Target, the molybdopterin synthase catalytic subunit from Sulfurihydrogenibium: MIPQVYIGENWFSLDEVFNSYKNPLCGGVDIFIGVARSAPEDGDVEELHYEAYVSMAEKVINEIIQEAKEKFNIHHCVVHHRTGVVPVGVPSFLVVVWAGHRQEAFTGCRYVVDNVKARAPIWKKEVFKSGKSQWKES

Starting design, a 66-residue minibinder: MLRVTEVEQDGDYVTVYFSDGRKVVFRYDEELGEYVELPDNPKDIAVQVEDDGDEYEVHYQLIRNR

Predicted starting complex, target first:
């Protein structure tokens, strides 16, 4: 069973997500992937470590999804965020939005992404090749 | 389902790889302050890339059920 909102170390494939959340009436689907990278000014970042206050993050994300449904007429929204170790270049954050039209899906998806980053208690720590680490504010 | 498998940076270029073996290449345009898709990329996937400092933000839409 693929949860609509998931915060954890697992990563579900898009095939699994789409098999669980089909909507034949939707003409637009926007897929967002956040991929860990090394910031230029930070140098030799090897991986990111994500931590979360999971129960609070789930509550906040559910509120954000409800807001997006009201503001942009989206039909469904899936939000998954990985916790734990995520190497540079690997996906860590997924938002999928189904709507009647492409623009609704895109604007709804952007709203959800931006508000999850701003409001959900999910933190990341850069881990450098040296073994040093540094918490980042998103 | 078409999914992003990796995002790779090489200098000013960012490449988004997909599960079917295709890729979409972007180049950072300093005048625009954004990544711009190269003209030779596949036209059946709508892809945008932004950089928020710690993550590449990739949005993509399926152009009629890929």
């Amino acid at each position: 069973m693929i949860p609509q909102v998931y915060i954890g170390e697992n990563w579900f494939s898009l095939d699994e997500v789409f098999n669980s959340y089909k909507n034949p009436l939707c003409g637009g689907v926007d897929i967002f992937i956040g991929v860990a990278r090394s910031a230029p000014e930070d140098g030799d970042v090897e991986e990111l470590h994500y931590e979360a206050y999971v129960s609070m993050a789930e509550k906040v994300i559910n509120e954000i999804i409800q807001e997006a449904k009201e503001k942009f007429n989206i039909h469904h929204c899936v939000v998954h965020h990985r916790t734990g170790v995520v190497p540079v270049g690997v996906p860590s954050f997924l938002v999928v939005v189904w709507a009647g039209h492409r623009q609704e899906a895109f604007t709804g998806c952007r709203y959800v992404v931006d508000n999850v980053k701003a409001r959900a208690p999910i933190w990341k720590k850069e881990v450098f090749k040296s073994g040093k680490s540094q918490w980042k504010e998103s | 389902m078409l999914r992003v498998t990796e995002v790779e940076q090489d200098g000013d270029y960012v490449t988004v790889y997909f599960s079917d073996g295709r890729k979409v290449v972007f180049r950072y345009d300093e005048e625009l302050g954004e990544y711009v898709e190269l003209p030779d990329n596949p036209k059946d996937i709508a892809v945008q890339v932004e950089d928020d400092g710690d993550e590449y933000e990739v949005h993509y839409q399926l152009i009629r059920n890929r």

The site centres on a target strand, where binder Y56, V58 and Y60 make backbone hydrogen bonds with target V35, I33 and I31. Around it, the target offers nonpolar side chains (L14, F18, F32, F106), basic ones (R37, R102, R110, K117, K124) and acidic ones (D30, D42, E126). All structures and outcomes here are computed, and none is measured. Each step makes substitutions in the incumbent, the best design so far, and is compared with it.

## Step 1: Q61K

Binder Q61 rests against target V29, D30 and R102, hydrogen bonding to D30 and the R102 backbone. Is Q61K predicted to strengthen the binder's hold?

Result: No, predicted binding gets far weaker, and the starting design stays. No reliable complex emerges, though lysine may lose glutamine's hydrogen bonds and be repelled by target R102.

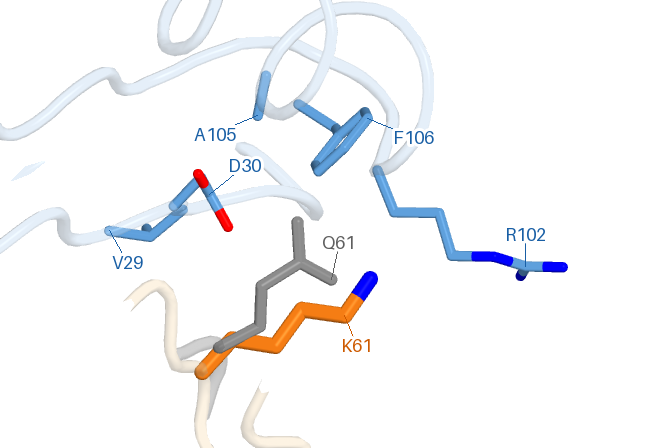
Q61K, with the old side chain gray, the new one orange, and target residues including D30 and R102 blue. These views use one predicted model apiece and draw its polar contacts as dashes; only those that persist from model to model count as bonds in the text.

## Step 2: D54S

Binder loop residue D54 pairs its backbone with target R37 and forms a salt bridge with K124, but lies near the acids D42 and E126. Is the D54S variant expected to bind more strongly than the incumbent?

Result: Yes, it is predicted to be stronger and becomes the incumbent. Serine keeps the backbone bond, hydrogen bonds to target K124 and touches E126, while binder D52 and E55 gain salt bridges to K124. Relief of repulsion between acids probably explains the gain.

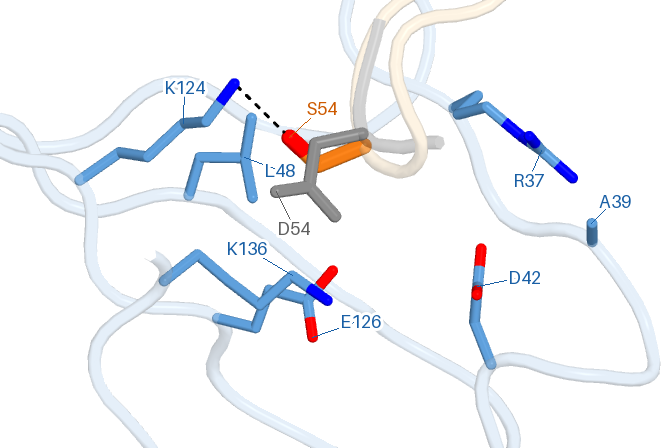
D54S among target R37, D42, K124 and E126.

## Step 3: Q9E/H59E/L62P

Binder H59, on the pairing strand, hydrogen bonds to target D30 and contacts F32, F106, C109 and R110. Binder Q9 only grazes the target, and L62 has no lasting contact. What is the predicted effect of Q9E/H59E/L62P on complex formation?

Result: Complex formation is predicted to be strongly disfavoured, so the incumbent stays. The binder cannot be placed with confidence. An acid beside target D30 may contribute, but the three effects are not separated.

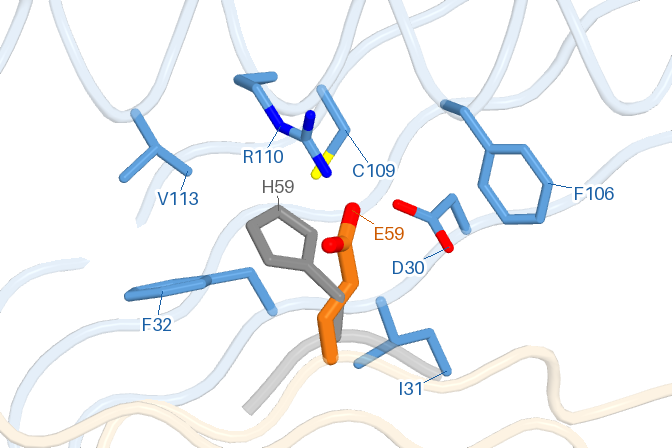
H59E near target D30, F32, F106 and R110.

## Step 4: M1T/E55F/R64W

Binder E55 touches target V35, hydrogen bonds to Y50 and S92, and pairs with K117 and K124. Binder M1 lies on target L14 and F18, while binder R64 makes only glancing contact. Does M1T/E55F/R64W strengthen the modelled hold?

Result: No, modelled binding gets much weaker, and the variant is dropped. Its bound position is uncertain. Phenylalanine cannot make glutamate's polar bonds, a plausible but unisolated cause.

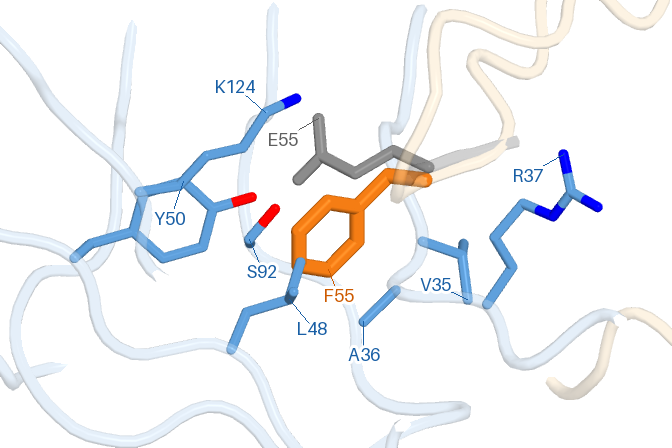
E55F laid onto the earlier design's pose, near target Y50, S92 and K124.

## Step 5: E55Q/Y56L/L62P

Binder E55 pairs with target K117 and K124, binder Y56 leans on target R37, and binder L62 has no steady partner. Is the E55Q/Y56L/L62P variant a stronger predicted binder?

Result: No, it is predicted to be far weaker, and the incumbent remains. There is no dependable structure to inspect. Neutral glutamine cannot form salt bridges, though the other substitutions may also matter.

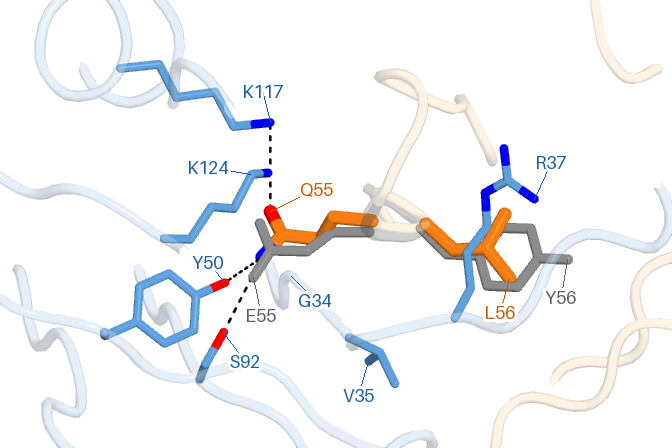
E55Q/Y56L beside target V35, R37, K117 and K124.

## Step 6: M1S/Y56L/V58L/Q61Y

Binder M1 touches target L14 and F18, binder Y56 and V58 pair with the target strand, and binder Q61 bonds to target D30 and R102. How is M1S/Y56L/V58L/Q61Y expected to affect complex formation?

Result: It is predicted to be heavily disfavoured, and nothing is kept. No convincing arrangement appears. Tyrosine may crowd position 61, but any of the four could contribute.

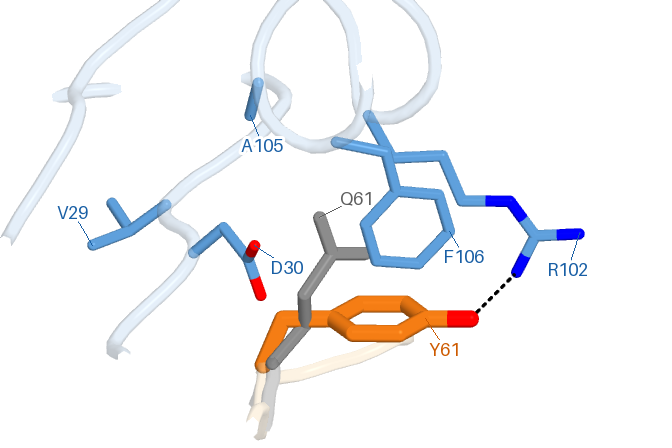
Q61Y near target V29, D30 and R102.

## Step 7: H59E

Binder H59 hydrogen bonds to target D30 and sits against F32, F106, C109 and R110. Is H59E alone predicted to tighten the hold?

Result: No, predicted binding gets weaker, and the incumbent stays. Glutamate forms a salt bridge with target R110 and still touches F106, but loses F32 and C109. Trading the D30 hydrogen bond for like-charge repulsion probably outweighs the new bridge in this design.

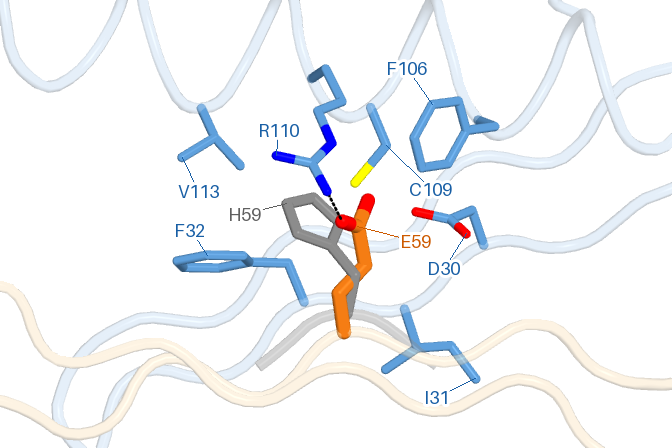
H59E among target D30, F106, C109 and R110.

## Step 8: Y56A

Binder Y56 bonds through its backbone to target V35 and rests on R37. Is the Y56A variant computed to bind more strongly?

Result: No, computed binding is far weaker, so tyrosine stays. No trustworthy complex is found. Alanine can make the same backbone bonds, which suggests that side-chain packing matters here.

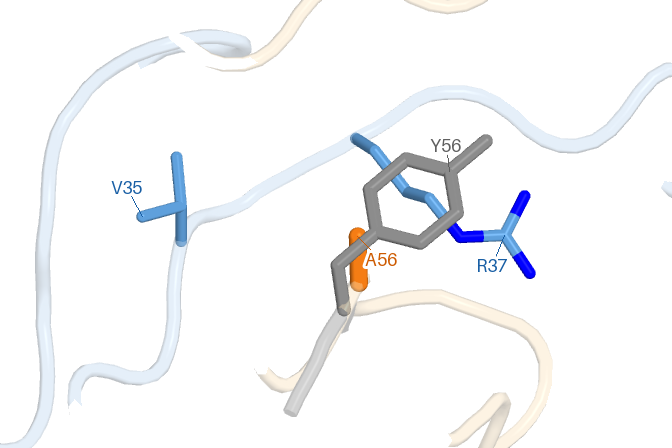
Y56A beside target V35 and R37.

## Step 9: D51A/Y56L/H59E/Q61S

Binder D51 forms a salt bridge with target R37, which binder Y56 also touches. Binder H59 and Q61 both hydrogen bond to target D30. What does D51A/Y56L/H59E/Q61S do to predicted complex formation?

Result: Complex formation is predicted to be favoured, and all four substitutions enter the incumbent. Binder A51 still touches target R37, and binder L56 covers V35 and R37. Binder E59 pairs with target R110, though it remains near D30, and binder S61 keeps a hydrogen bond to D30.

Leucine may supply packing that alanine lacks, and the small serine may help accommodate E59. No single substitution can take the credit, but H59E, harmful alone, is tolerated in this company.

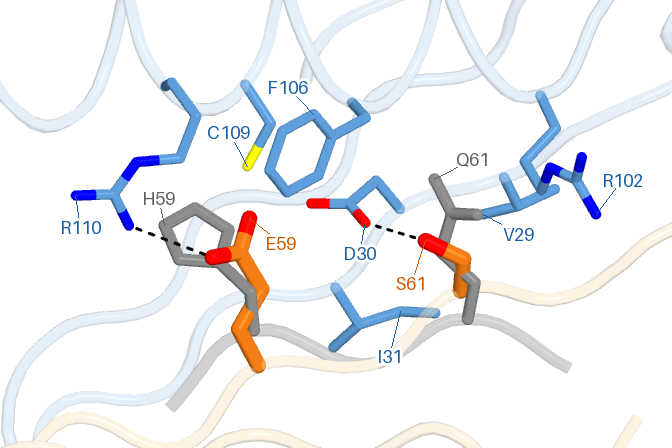
H59E/Q61S near target D30, R102, F106 and R110.

## Step 10: D52E

Binder strand residue D52 forms a salt bridge with target K117. Is D52E expected to strengthen the binder's grip?

Result: No, binding is predicted to weaken, and aspartate stays. Glutamate makes the same salt bridge, so the contacts do not explain the loss.

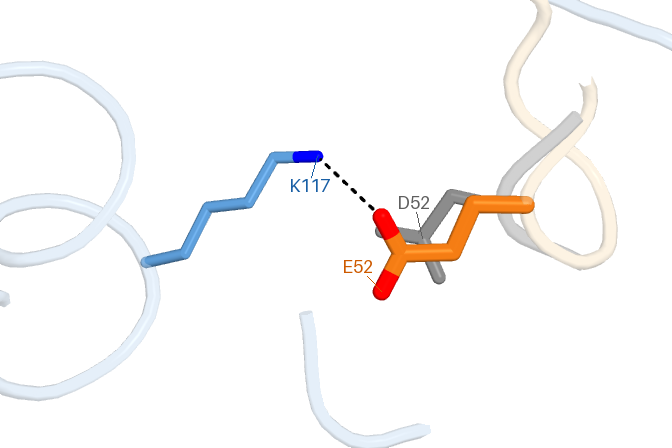
D52E beside target K117.

## Step 11: R3F/Q9E/L62P

Binder R3 now lies on target L14 and F18 and forms a salt bridge with D15. Binder Q9 bonds to the target A36 backbone, while binder L62 pairs its backbone with target V29 and touches I31. Is the R3F/Q9E/L62P variant a stronger predicted binder?

Result: Yes, it is predicted to be stronger and takes over as the incumbent. Binder F3 lies against target L14, D15 and F18, and binder E9 forms a salt bridge with target R37. Binder P62 nestles against target F18, V29 and I31, while binder S61 now bonds to the V29 backbone. Better nonpolar packing and the new charge pair probably help, in unknown shares.

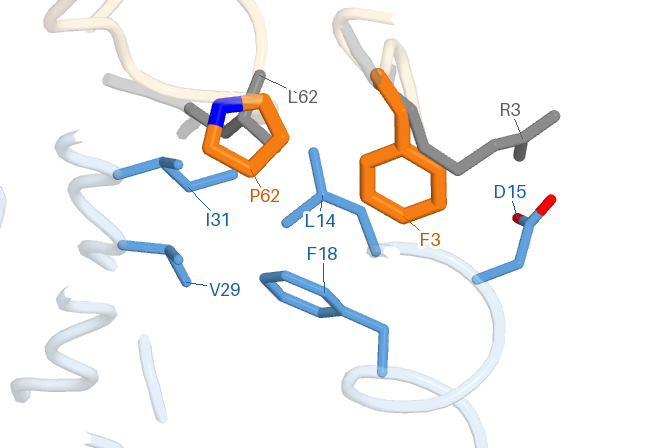
R3F/L62P with target L14, D15, F18, V29 and I31.

## Step 12: S54D

Binder S54 pairs its backbone with target R37, touches L48 and hydrogen bonds to K124. What outcome is predicted for complex formation with S54D?

Result: It is predicted to be disfavoured, and serine stays. Aspartate regains the salt bridge with target K124 but again sits near E126. As in step 2, repulsion seems to outweigh that attraction.

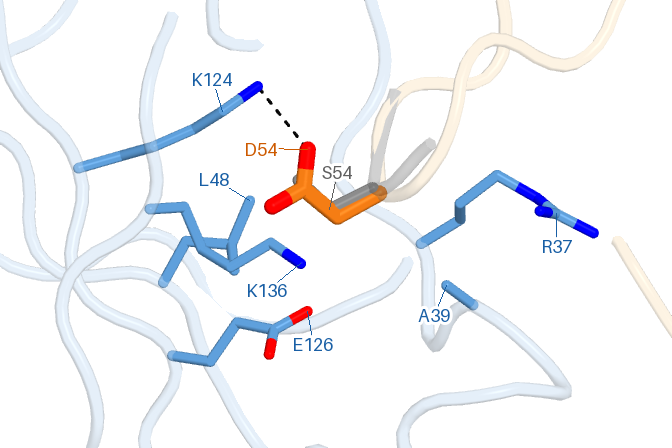
S54D among target R37, L48, K124 and E126.

## Step 13: D52E

Binder D52 still pairs with target K117 in the present incumbent. Does D52E strengthen the predicted hold in this setting?

Result: No, predicted binding gets far weaker, and the variant is dropped. Glutamate now has no lasting target contact. Its extra length may place the charge poorly for target K117, although the bridge survives in step 10.

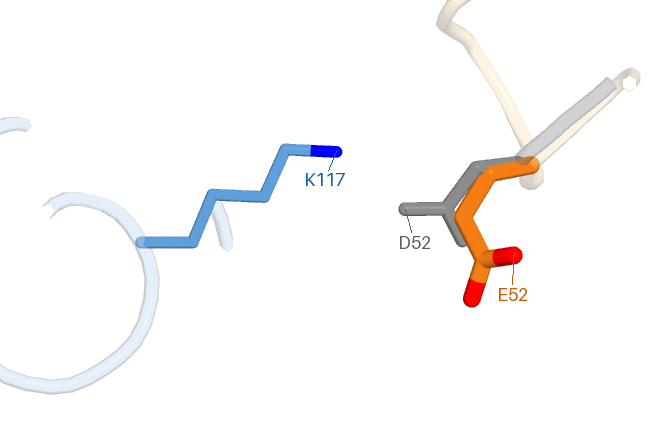
D52E and target K117.

## Step 14: V7Y/L56K/V58I

Binder V7 touches target V35. Binder L56 and V58 pair with the target strand at V35 and I33, with L56 also resting on R37. Is the V7Y/L56K/V58I variant modelled as a stronger binder?

Result: No, it is modelled as far weaker, and the incumbent remains. Its placement is unreliable. Tyrosine may crowd target V35 and lysine may repel R37, but neither is tested alone.

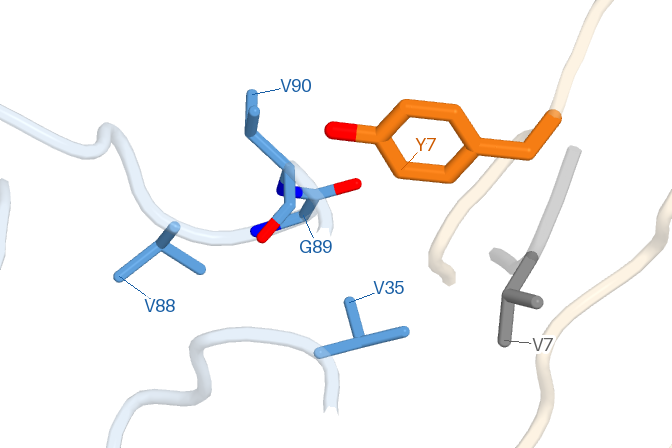
V7Y laid onto the earlier design's pose, near target V35, V88, G89 and V90.

## Step 15: E57Y

Binder E57, on the pairing strand, lies against target F32 and forms a salt bridge with K117. How is E57Y predicted to affect complex formation?

Result: Complex formation is predicted to be disfavoured, so glutamate stays. Tyrosine touches both target residues and hydrogen bonds to K117, but that lysine loses its salt bridges with binder positions 57 and 52. Charge appears to matter more here than aromatic packing.

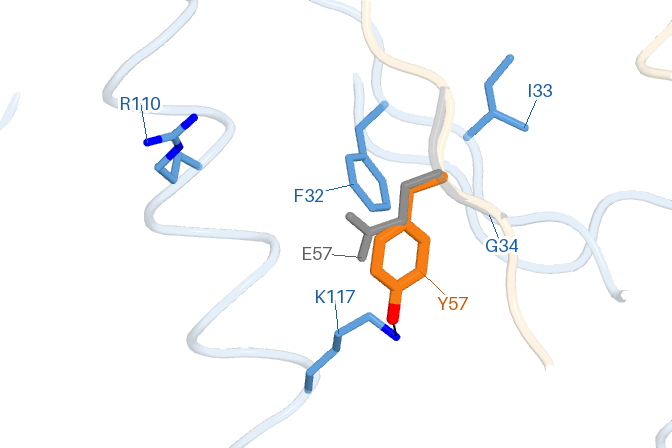
E57Y near target F32, R110 and K117.

## Step 16: P62F

Binder loop residue P62 sits against target F18, V29 and I31. Is the P62F variant expected to bind more strongly than the incumbent?

Result: No, it is predicted to be far weaker, and proline stays. Phenylalanine only brushes target V29, I31 and R102, and binder S61 and I63 lose contacts with V29. The large ring probably fits poorly where proline, or leucine before it, can settle.

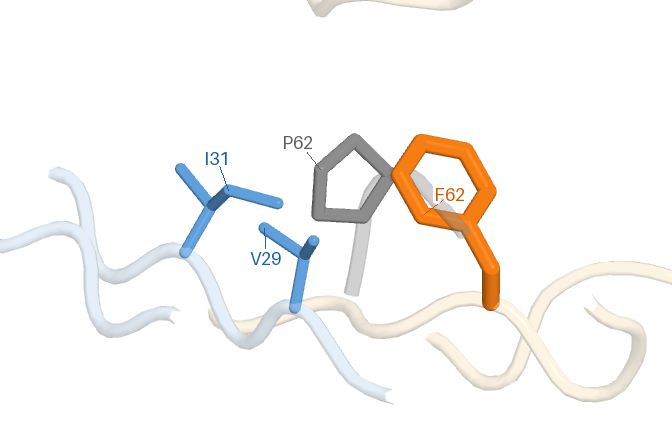
P62F near target V29 and I31, with the old binder laid onto the new pose.

## What does this target want from a binder?

The best design comes from step 11: MLFVTEVEEDGDYVTVYFSDGRKVVFRYDEELGEYVELPDNPKDIAVQVEADGSELEVEYSPIRNR

It carries R3F/Q9E/D51A/D54S/Y56L/H59E/Q61S/L62P and is predicted to bind far better than the start, with a confidently modelled interface.

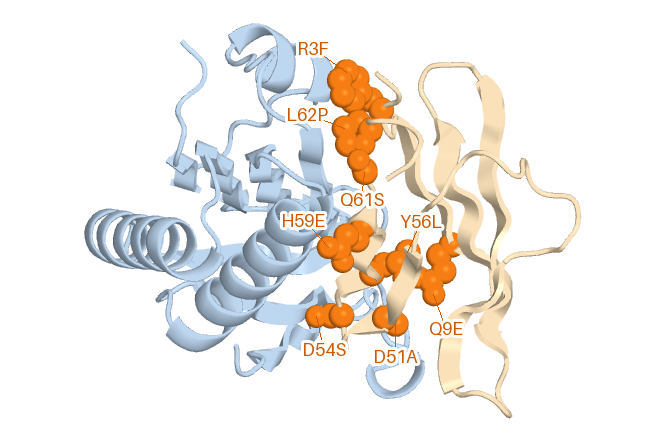
The final complex, with the target pale blue, the binder pale orange, and side chains that differ from the start as orange spheres.

The predictions favour a binder whose positions 54, 56, 58 and 60 pair backbone to backbone with target R37, V35, I33 and I31. Position 56 suits a substantial side chain, tyrosine or leucine, against R37. Position 54 does better with neutral serine than with an acid near target E126. Acids do suit the region around target K117, with the short aspartate at binder 52 and glutamates at 55 and 57.

The target's nonpolar patch of L14, F18, V29 and I31 is well served by binder F3 and the compact P62. Binder E9 and E59 complement target R37 and R110, and a small polar residue suits position 61. These features arrive in groups, so their value may depend on one another.

The predictions argue against lysine at binder position 61, alanine at 56, glutamate at 52, tyrosine at 57, phenylalanine at 62, and H59E on its own. They favour judging each new charge by all its neighbours, because a salt bridge may not repay a like charge close by.